Q: The target is a bacterial phosphotyrosine protein phosphatase I domain-containing protein, and the binder is a 67-residue minibinder. Their sequences are as follows.

Target: MTTRTSADSKLLLFVCTGNFYRSRHAEALFNWHAERHGLAARAFSRGLLTSLVADEPTLLSRDTERRLGELGIPLHHTGAAPTQLRKEDLARAHRTIALKRDEHHAMMRQSHPEWADRIEYWTVHDIDFLEPAHALPQIEARVLELVREFGGPA

Starting binder: SRLFKRILLKMEFLIKIHKEYGEEGPNSPEAKEIRKETENSIKDLISYIAKNPEKFKEYLKEEAKKQ

Predicted starting complex, target first:
């Protein structure tokens, strides 16, 4: 039984607003591919405003759960619950990607101004958890590009 | 119904950011950038509501019952 050590792996941080939907999807998809293809990278995810989803009846979006199930990706590739972004997360990550610039850059400037211009931002056109049929495939395509960057299949 | 609640809460937070940075300095490049970004994000949320008027109407009916 062999596992890769964390000292040899790059650590990716995916950020969205609630850490309930989009960033959990990105995290699970990346980690599944990383494990499957032996990549020297792993991901985790955080939210800029997890209070937004504090009263949700589930700890993960049912749209995310459904889509991961359709893809055959086990839920253990993402964390158990929405988790608020902290400075320590930003400092430990080798790369940080916020999934929707026009929403997240302003939030980053408000809560973590020293990092707001030091991280990467994606653009996802549809609002988040409201149109999963549009948002999740865009996220999936971007995550697969990252998988290729770390040596995964084309 | 929880969907529109989350939309409205996100809009409220984005409006707060917009006011904090939009009122502080009209000539500041940073303030202008934040105002533009928050305006775009708010516009996307409003567009979703406008494209889904019957669902939003049902949300409002449900909220009225709680009062």

Everything said here about structures and outcomes is computed by models; none of it has been measured in an experiment.

Take T38M first. T38 lies in the binder's second helix and makes only slight contact with the target's D102 and A106. Does the T38M variant still hold onto the target as well as before?

A: No, it is predicted to hold on far less well, so the starting design remains the incumbent. The model finds no reliable placement for M38. Methionine is larger than threonine, and there may be little room for it here.

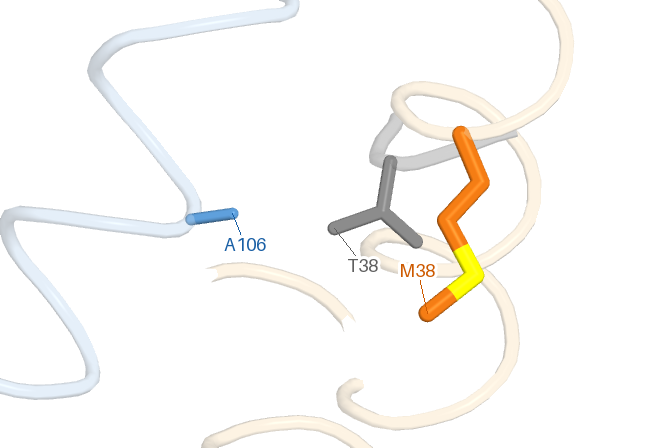
T38M, laid onto the earlier pose: the old side chain is gray, the new one orange and the target's A106 blue. Here and below, any dashes link polar atoms that lie close in one sampled model; the text follows the consensus of the predictions, so the two can differ.

Q: Next is I17R, in the first helix. I17 packs against the target's A106, M107 and Q110. Is it true, as my colleague thinks, that the I17R variant binds more poorly than the incumbent?

A: Yes, your colleague's view matches the prediction, and the drop is large. The incumbent stays. R17 has no trustworthy modelled position. A likely reason is that a charged side chain is a poor replacement for a greasy one beside A106 and M107.

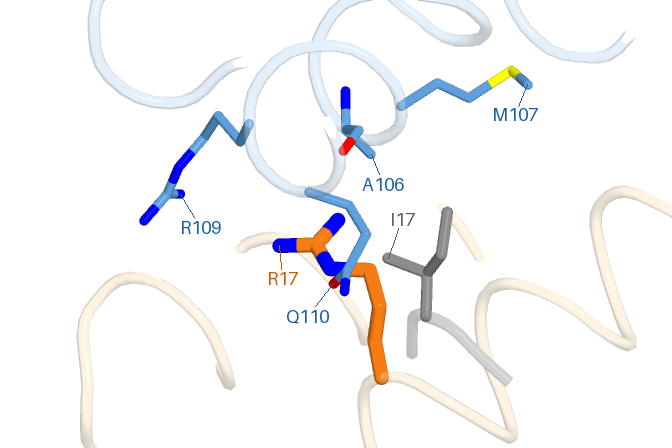
I17R, with the target's A106, M107, R109 and Q110.

Q: S41 sits in the second helix and packs against the target's E103. Would S41R make the binder better?

A: Probably not; it looks far worse in the predictions, and S41 is kept. Arginine could in principle pair with the acidic E103, but no dependable pose shows it doing so. Its bulk may be the problem where a small serine sat.

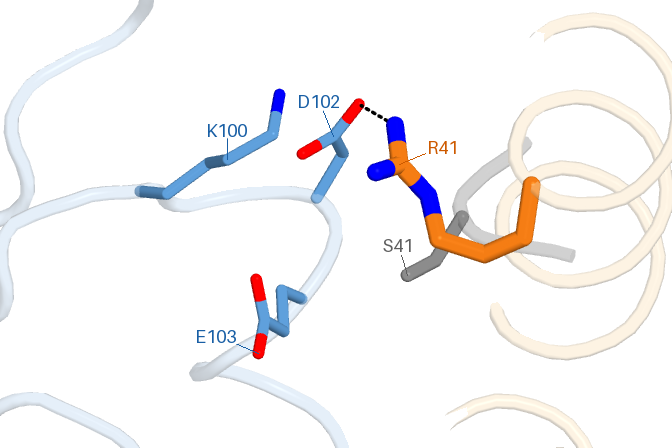
S41R, with the target's K100, D102 and E103.

Q: Now I34E, also in the second helix. I34 packs on the target's A106 and R109. Is the I34E variant predicted to be the better binder here?

A: No, it is predicted to be far worse, and the incumbent is unchanged. E34 can't be placed with confidence. Glutamate gives up the greasy surface that isoleucine offers A106, and the nearby positive charge of R109 apparently doesn't make up for it.

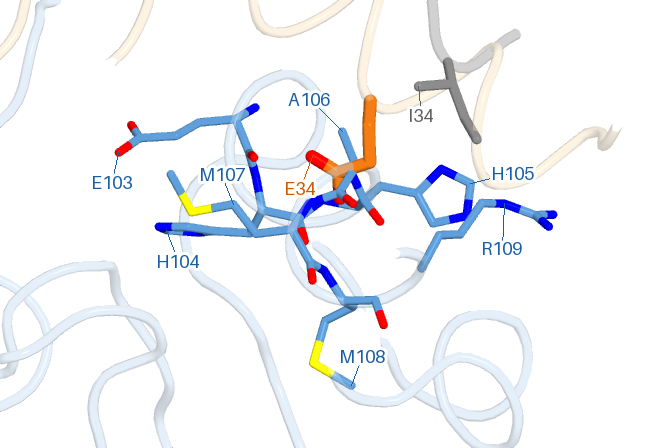
I34E, laid onto the earlier pose, with the target's E103 to R109.

Q: K10, in the first helix, packs on the target's T17, L52 and E103 and forms a salt bridge with E103, though it also lies near the like-charged R22. Does the K10Q variant hold on as well as before?

A: Yes, just about as well, by prediction. With no gain, K10 is retained. Q10 still packs on L52 and hydrogen-bonds to E103, but loses the salt bridge and the T17 contact. Shedding the positive charge also removes the clash with R22, which may balance the loss.

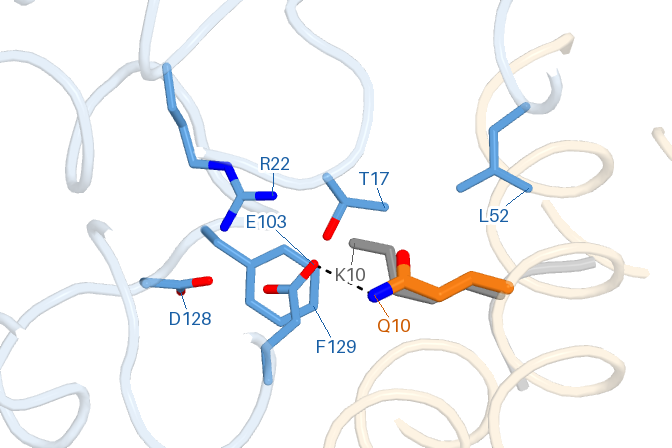
K10Q, with the target's T17, R22, L52, E103, D128 and F129.

Q: The next variant is R6G/I17F/E37D. R6 forms a salt bridge with the target's E56 and packs on F129; I17 makes the contacts already described; E37 forms a salt bridge with R101, packs on D102 and H105, and hydrogen-bonds to H105. My colleague expects poorer binding than the incumbent's. Is that so?

A: Yes, the model agrees, and by a wide margin. None of the three changes is kept. No new contact is reliable enough to describe. Glycine removes R6's whole side chain, charge included, which probably hurts, but the trial can't divide the blame.

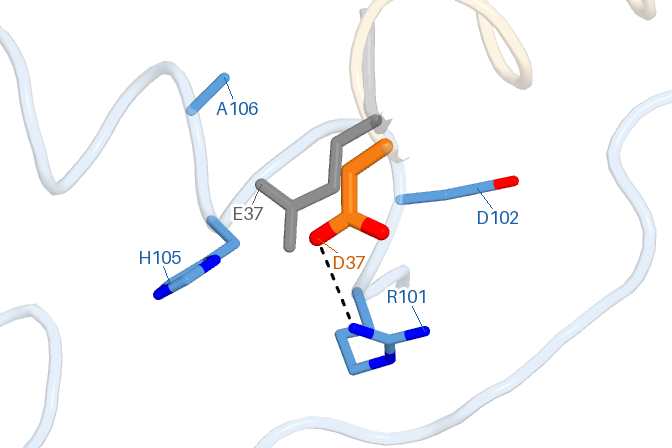
E37D, with the target's R101, D102, H105 and A106.

Q: Consider K10Y/Y21Q/I34Y. K10 and I34 have the contacts given above, while Y21, in the first helix, only grazes the target's R109. Would these changes make the binder better?

A: Probably not; the variant is predicted to be far worse, and the incumbent stands. The model gives no firm pose. K10Y loses the positive charge facing E103, and I34Y puts a larger side chain by A106; either could contribute, but neither is isolated.

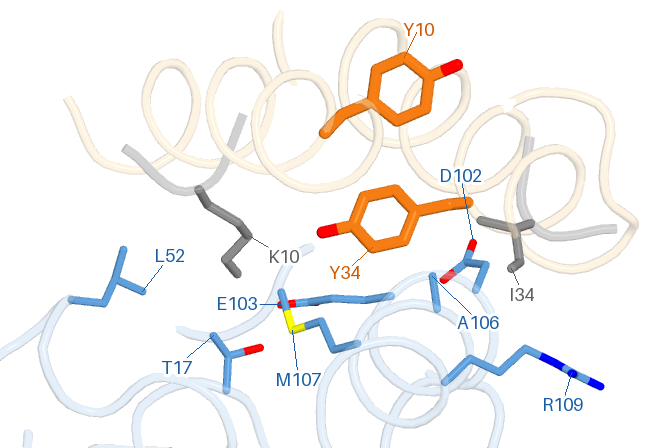
K10Y and I34Y, laid onto the earlier pose, with the target's T17, L52, D102, E103, A106, M107 and R109.

Q: M11 is in the first helix but has no steady contact with the target. Is the M11K variant predicted to be the better binder?

A: Yes, it is predicted to be better, and K11 is carried forward in a new incumbent. K11 has no steady target contact either, so the contacts don't explain the gain.

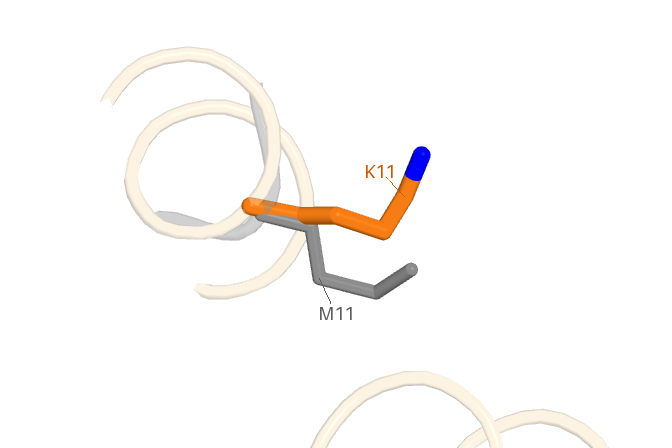
M11K, with no target residue close enough to be drawn.

Q: On that incumbent, L14W. L14, in the first helix, packs on the target's M107. Does the variant hold on as well as before?

A: No, predicted binding is far weaker, so L14 stays. W14 has no credible modelled position. Tryptophan is also hydrophobic, so its much greater size is the likelier trouble.

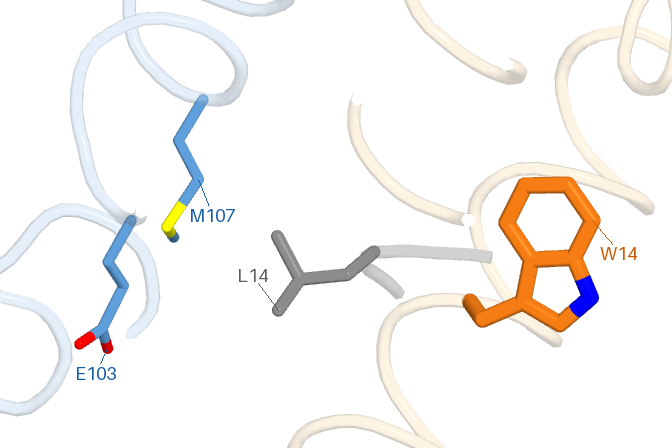
L14W, with the target's E103 and M107.

Q: Then F13Y/I15V/G25V. F13 packs on the target's L49 and M107; I15, in the same helix, and G25, in the loop, have no steady target contact. Does this variant bind more poorly than the incumbent, as my colleague thinks?

A: No, it is predicted to bind more strongly, and all three changes join the incumbent. Y13 packs on the same L49 and M107, while V15 and V25 touch nothing steadily. The contacts don't explain the improvement or show which change matters.

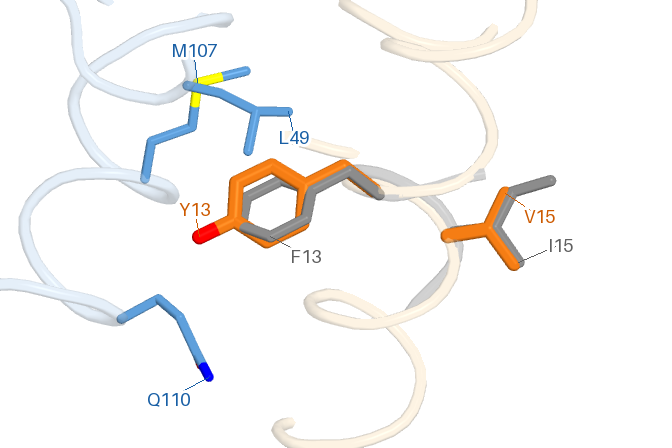
F13Y and I15V, with the target's L49, M107 and Q110.

Q: What about R2V/K5R/I17F? R2 forms a salt bridge with the target's D55 and packs on E56 and P57; K5 also forms a salt bridge with D55; I17 still packs on A106, M107 and Q110. Would this make the binder better?

A: Probably not; it looks far worse by prediction, and the incumbent is kept. There is no sound pose to read. R2V removes a positive charge from an acidic patch, a plausible cost, but I17F came along with it.

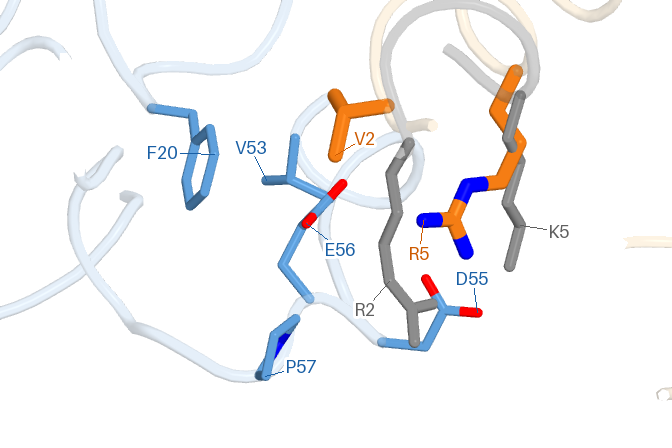
R2V and K5R, laid onto the earlier pose, with the target's F20, V53, D55, E56 and P57.

Q: Now I7V/I17T/L45V. I7 grazes the target's L130, I17 packs as before, and L45, in the second helix, packs on L130. Is this variant predicted to be the better binder?

A: No, it is predicted to be far worse, and nothing is carried forward. The whole pose shifts. T17 keeps A106 but loses M107 and Q110, while V7 and V45 pack on F129. K10 also loses T17 and L52. Threonine's smaller, more polar side chain may be part of the reason.

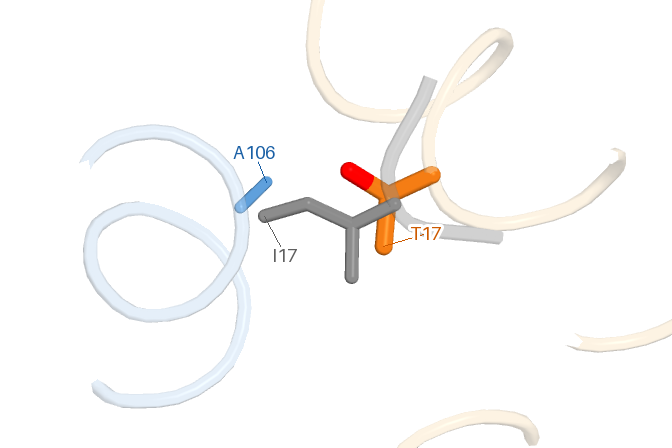
I17T, with the old binder laid onto the new pose, beside the target's A106.

Q: Next, L3Y/Y21F/Y48F. L3, near the start of the first helix, brushes L130 and E131 of the target. Y21 hydrogen-bonds to R109; Y48, in the second helix, packs on L130 and E131 and hydrogen-bonds to E131. Does the variant hold on as well?

A: No, less well, according to the prediction, and the incumbent stays. Y3 packs on I127, F21 on R109 and Q110, and F48 on D128. Phenylalanine has no hydroxyl, so both tyrosine hydrogen bonds are gone, which may outweigh a new salt bridge from K10 to D126.

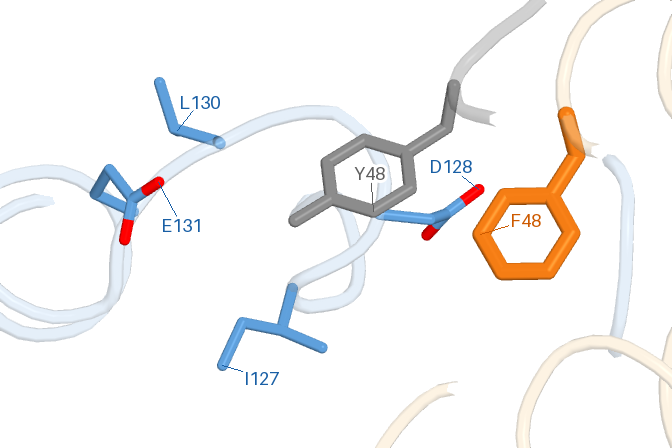
Y48F, with the target's I127, D128, L130 and E131.

Q: I7M comes alone this time, with I7 still only grazing L130. My colleague thinks it binds more poorly than the incumbent. Does it?

A: Yes, the prediction is far poorer binding, so I7 remains. M7 still only grazes L130. Elsewhere, R2 loses its salt bridge with D55 and L45 its packing on L130, but why so small a change would cause this isn't clear.

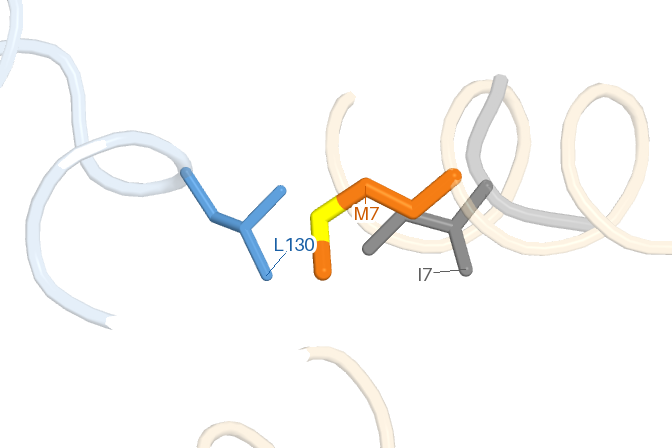
I7M, with the target's L130.

Q: E33W/I34T/Y48F is next. E33 forms a salt bridge with the target's R101, I34 packs on H105, A106 and R109, and Y48 has the contacts just described. Would these changes make a better binder?

A: Probably not; predicted binding is far worse, and the incumbent holds. W33 touches nothing steadily, T34 only skims H105 and R109, and F48 keeps its packing but not its hydrogen bond. Losing E33's charge opposite R101 is one likely cost among several.

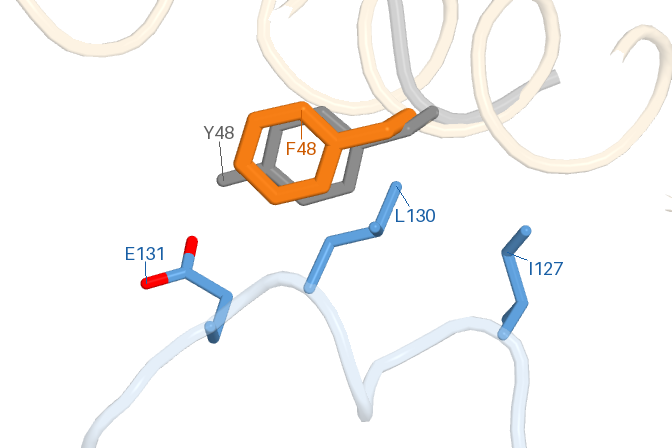
Y48F, with the target's I127, L130 and E131.

Q: G22, toward the end of the first helix, has no steady target contact. Is the G22L variant predicted to be the better binder?

A: Yes, it is predicted to be better, and L22 is carried forward. L22 itself touches nothing, but the pose shifts. K11 gains a salt bridge with D128, L14 packs on E103 and H18 on A106, while R2 and K5 lose D55 and E33 loses R101. Any benefit from leucine is therefore probably indirect.

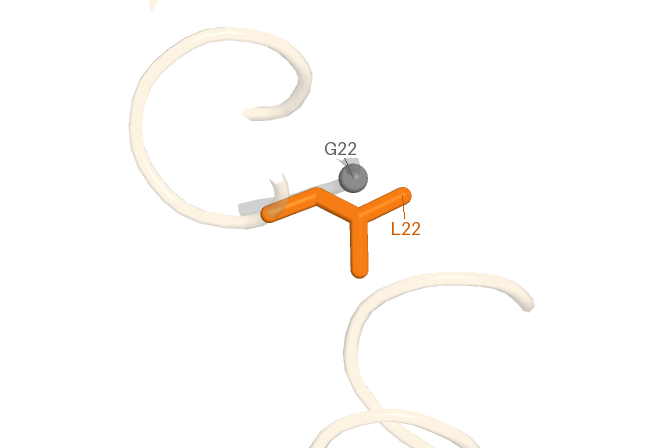
G22L, with no target residue close enough to be drawn.

Q: In this shifted pose, take I7M/Y13F/A50E. I7 now packs on the target's I127 and D128; Y13 packs on L49 and M107 and hydrogen-bonds to Q110; A50, in the second helix, has no steady contact. Does the variant hold on as well as before?

A: Yes, and even better, by prediction; all three changes are carried forward. M7 keeps I127 and D128 and adds D126, perhaps because methionine's side chain is longer. F13 keeps its packing without the hydrogen bond, and E50 touches nothing. The gain can't be assigned to one change.

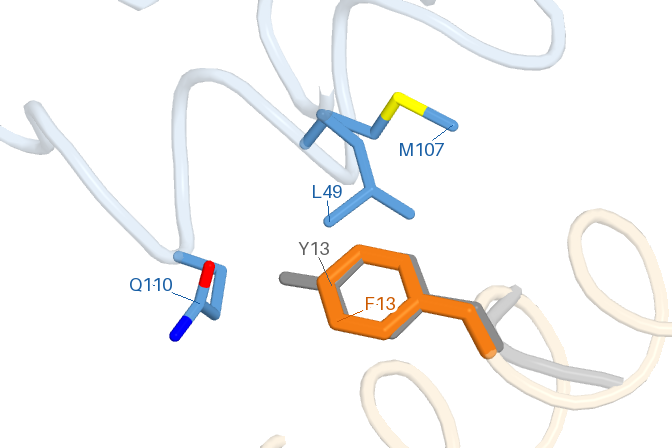
Y13F, with the target's L49, M107 and Q110.

Q: E23K/T38I/S47G changes three residues without steady target contacts, E23 in the first helix and the others in the second. Is my colleague right to expect poorer binding than the incumbent's?

A: Yes, the predicted loss is large, and all three changes are dropped. The new residues touch nothing steadily, yet the pose shifts: L3 moves from I127 to P132, R6 loses V53 and M7 loses D126. The contacts don't reveal which change is responsible.

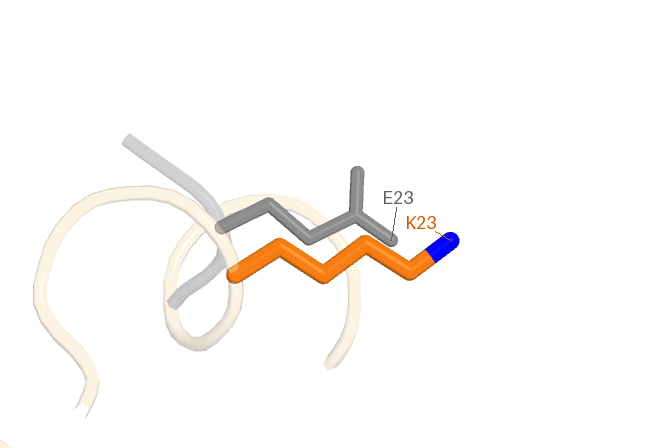
E23K, with no target residue close enough to be drawn.

Q: Finally L3F, where L3 packs on the target's I127. Would it make the binder better?

A: Probably not; it is predicted to be worse, and L3 stays. F3 packs on P132 instead, M7 loses D126 and I127, and K10 loses its salt bridge with D126. The larger aromatic ring may fit less well beside I127.

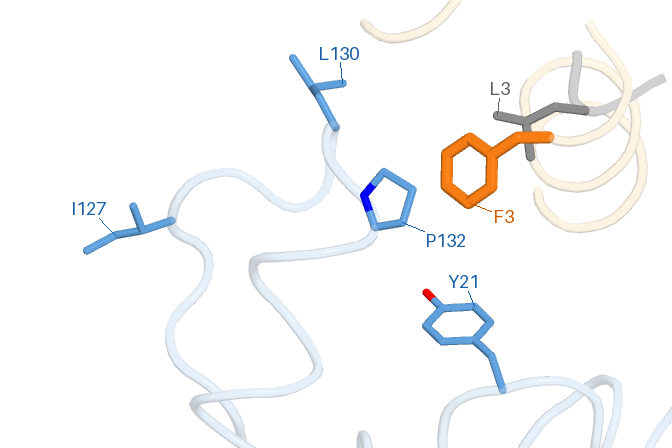
L3F, with the target's Y21, I127, L130 and P132.

Q: Which design is the overall best, then?

A: The I7M/Y13F/A50E variant, which also carries M11K, I15V, G22L and G25V. Position 13 is back to its original phenylalanine. It is predicted to bind far better than the starting design.

Final binder: SRLFKRMLLKKEFLVKIHKEYLEEVPNSPEAKEIRKETENSIKDLISYIEKNPEKFKEYLKEEAKKQ

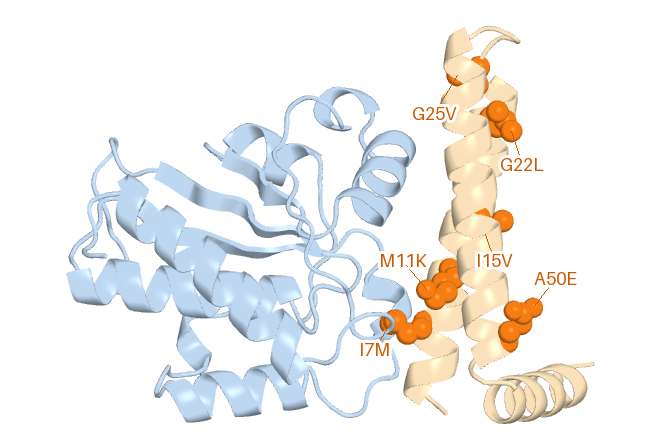
The whole final complex, with the target pale blue, the binder pale orange and the side chains that differ from the start as orange spheres.

Q: What does this target want from a binder?

A: The predictions favor a greasy stripe on the first helix. I17 belongs against A106 and M107: arginine there fails alone, and phenylalanine and threonine fail in combinations. L14 should not become tryptophan. Position 13 accepts phenylalanine or tyrosine over L49 and M107.

Around that stripe, they favor positive charge facing the target's acids: R6 by E56, K10 by E103, D126 and D128, and K11 by D128. At position 10, glutamine also serves about equally well in the starting design.

On the second helix, keep I34, avoiding glutamate above all, and keep T38 and S41 small; methionine and arginine, respectively, fail there alone. L3 is preferred to phenylalanine. Methionine at position 7 depends on context: it fails alone in the earlier pose but belongs to the best design after the shift. Lastly, residues off the interface still count, as M11K and G22L each improve the prediction without touching the target themselves when introduced.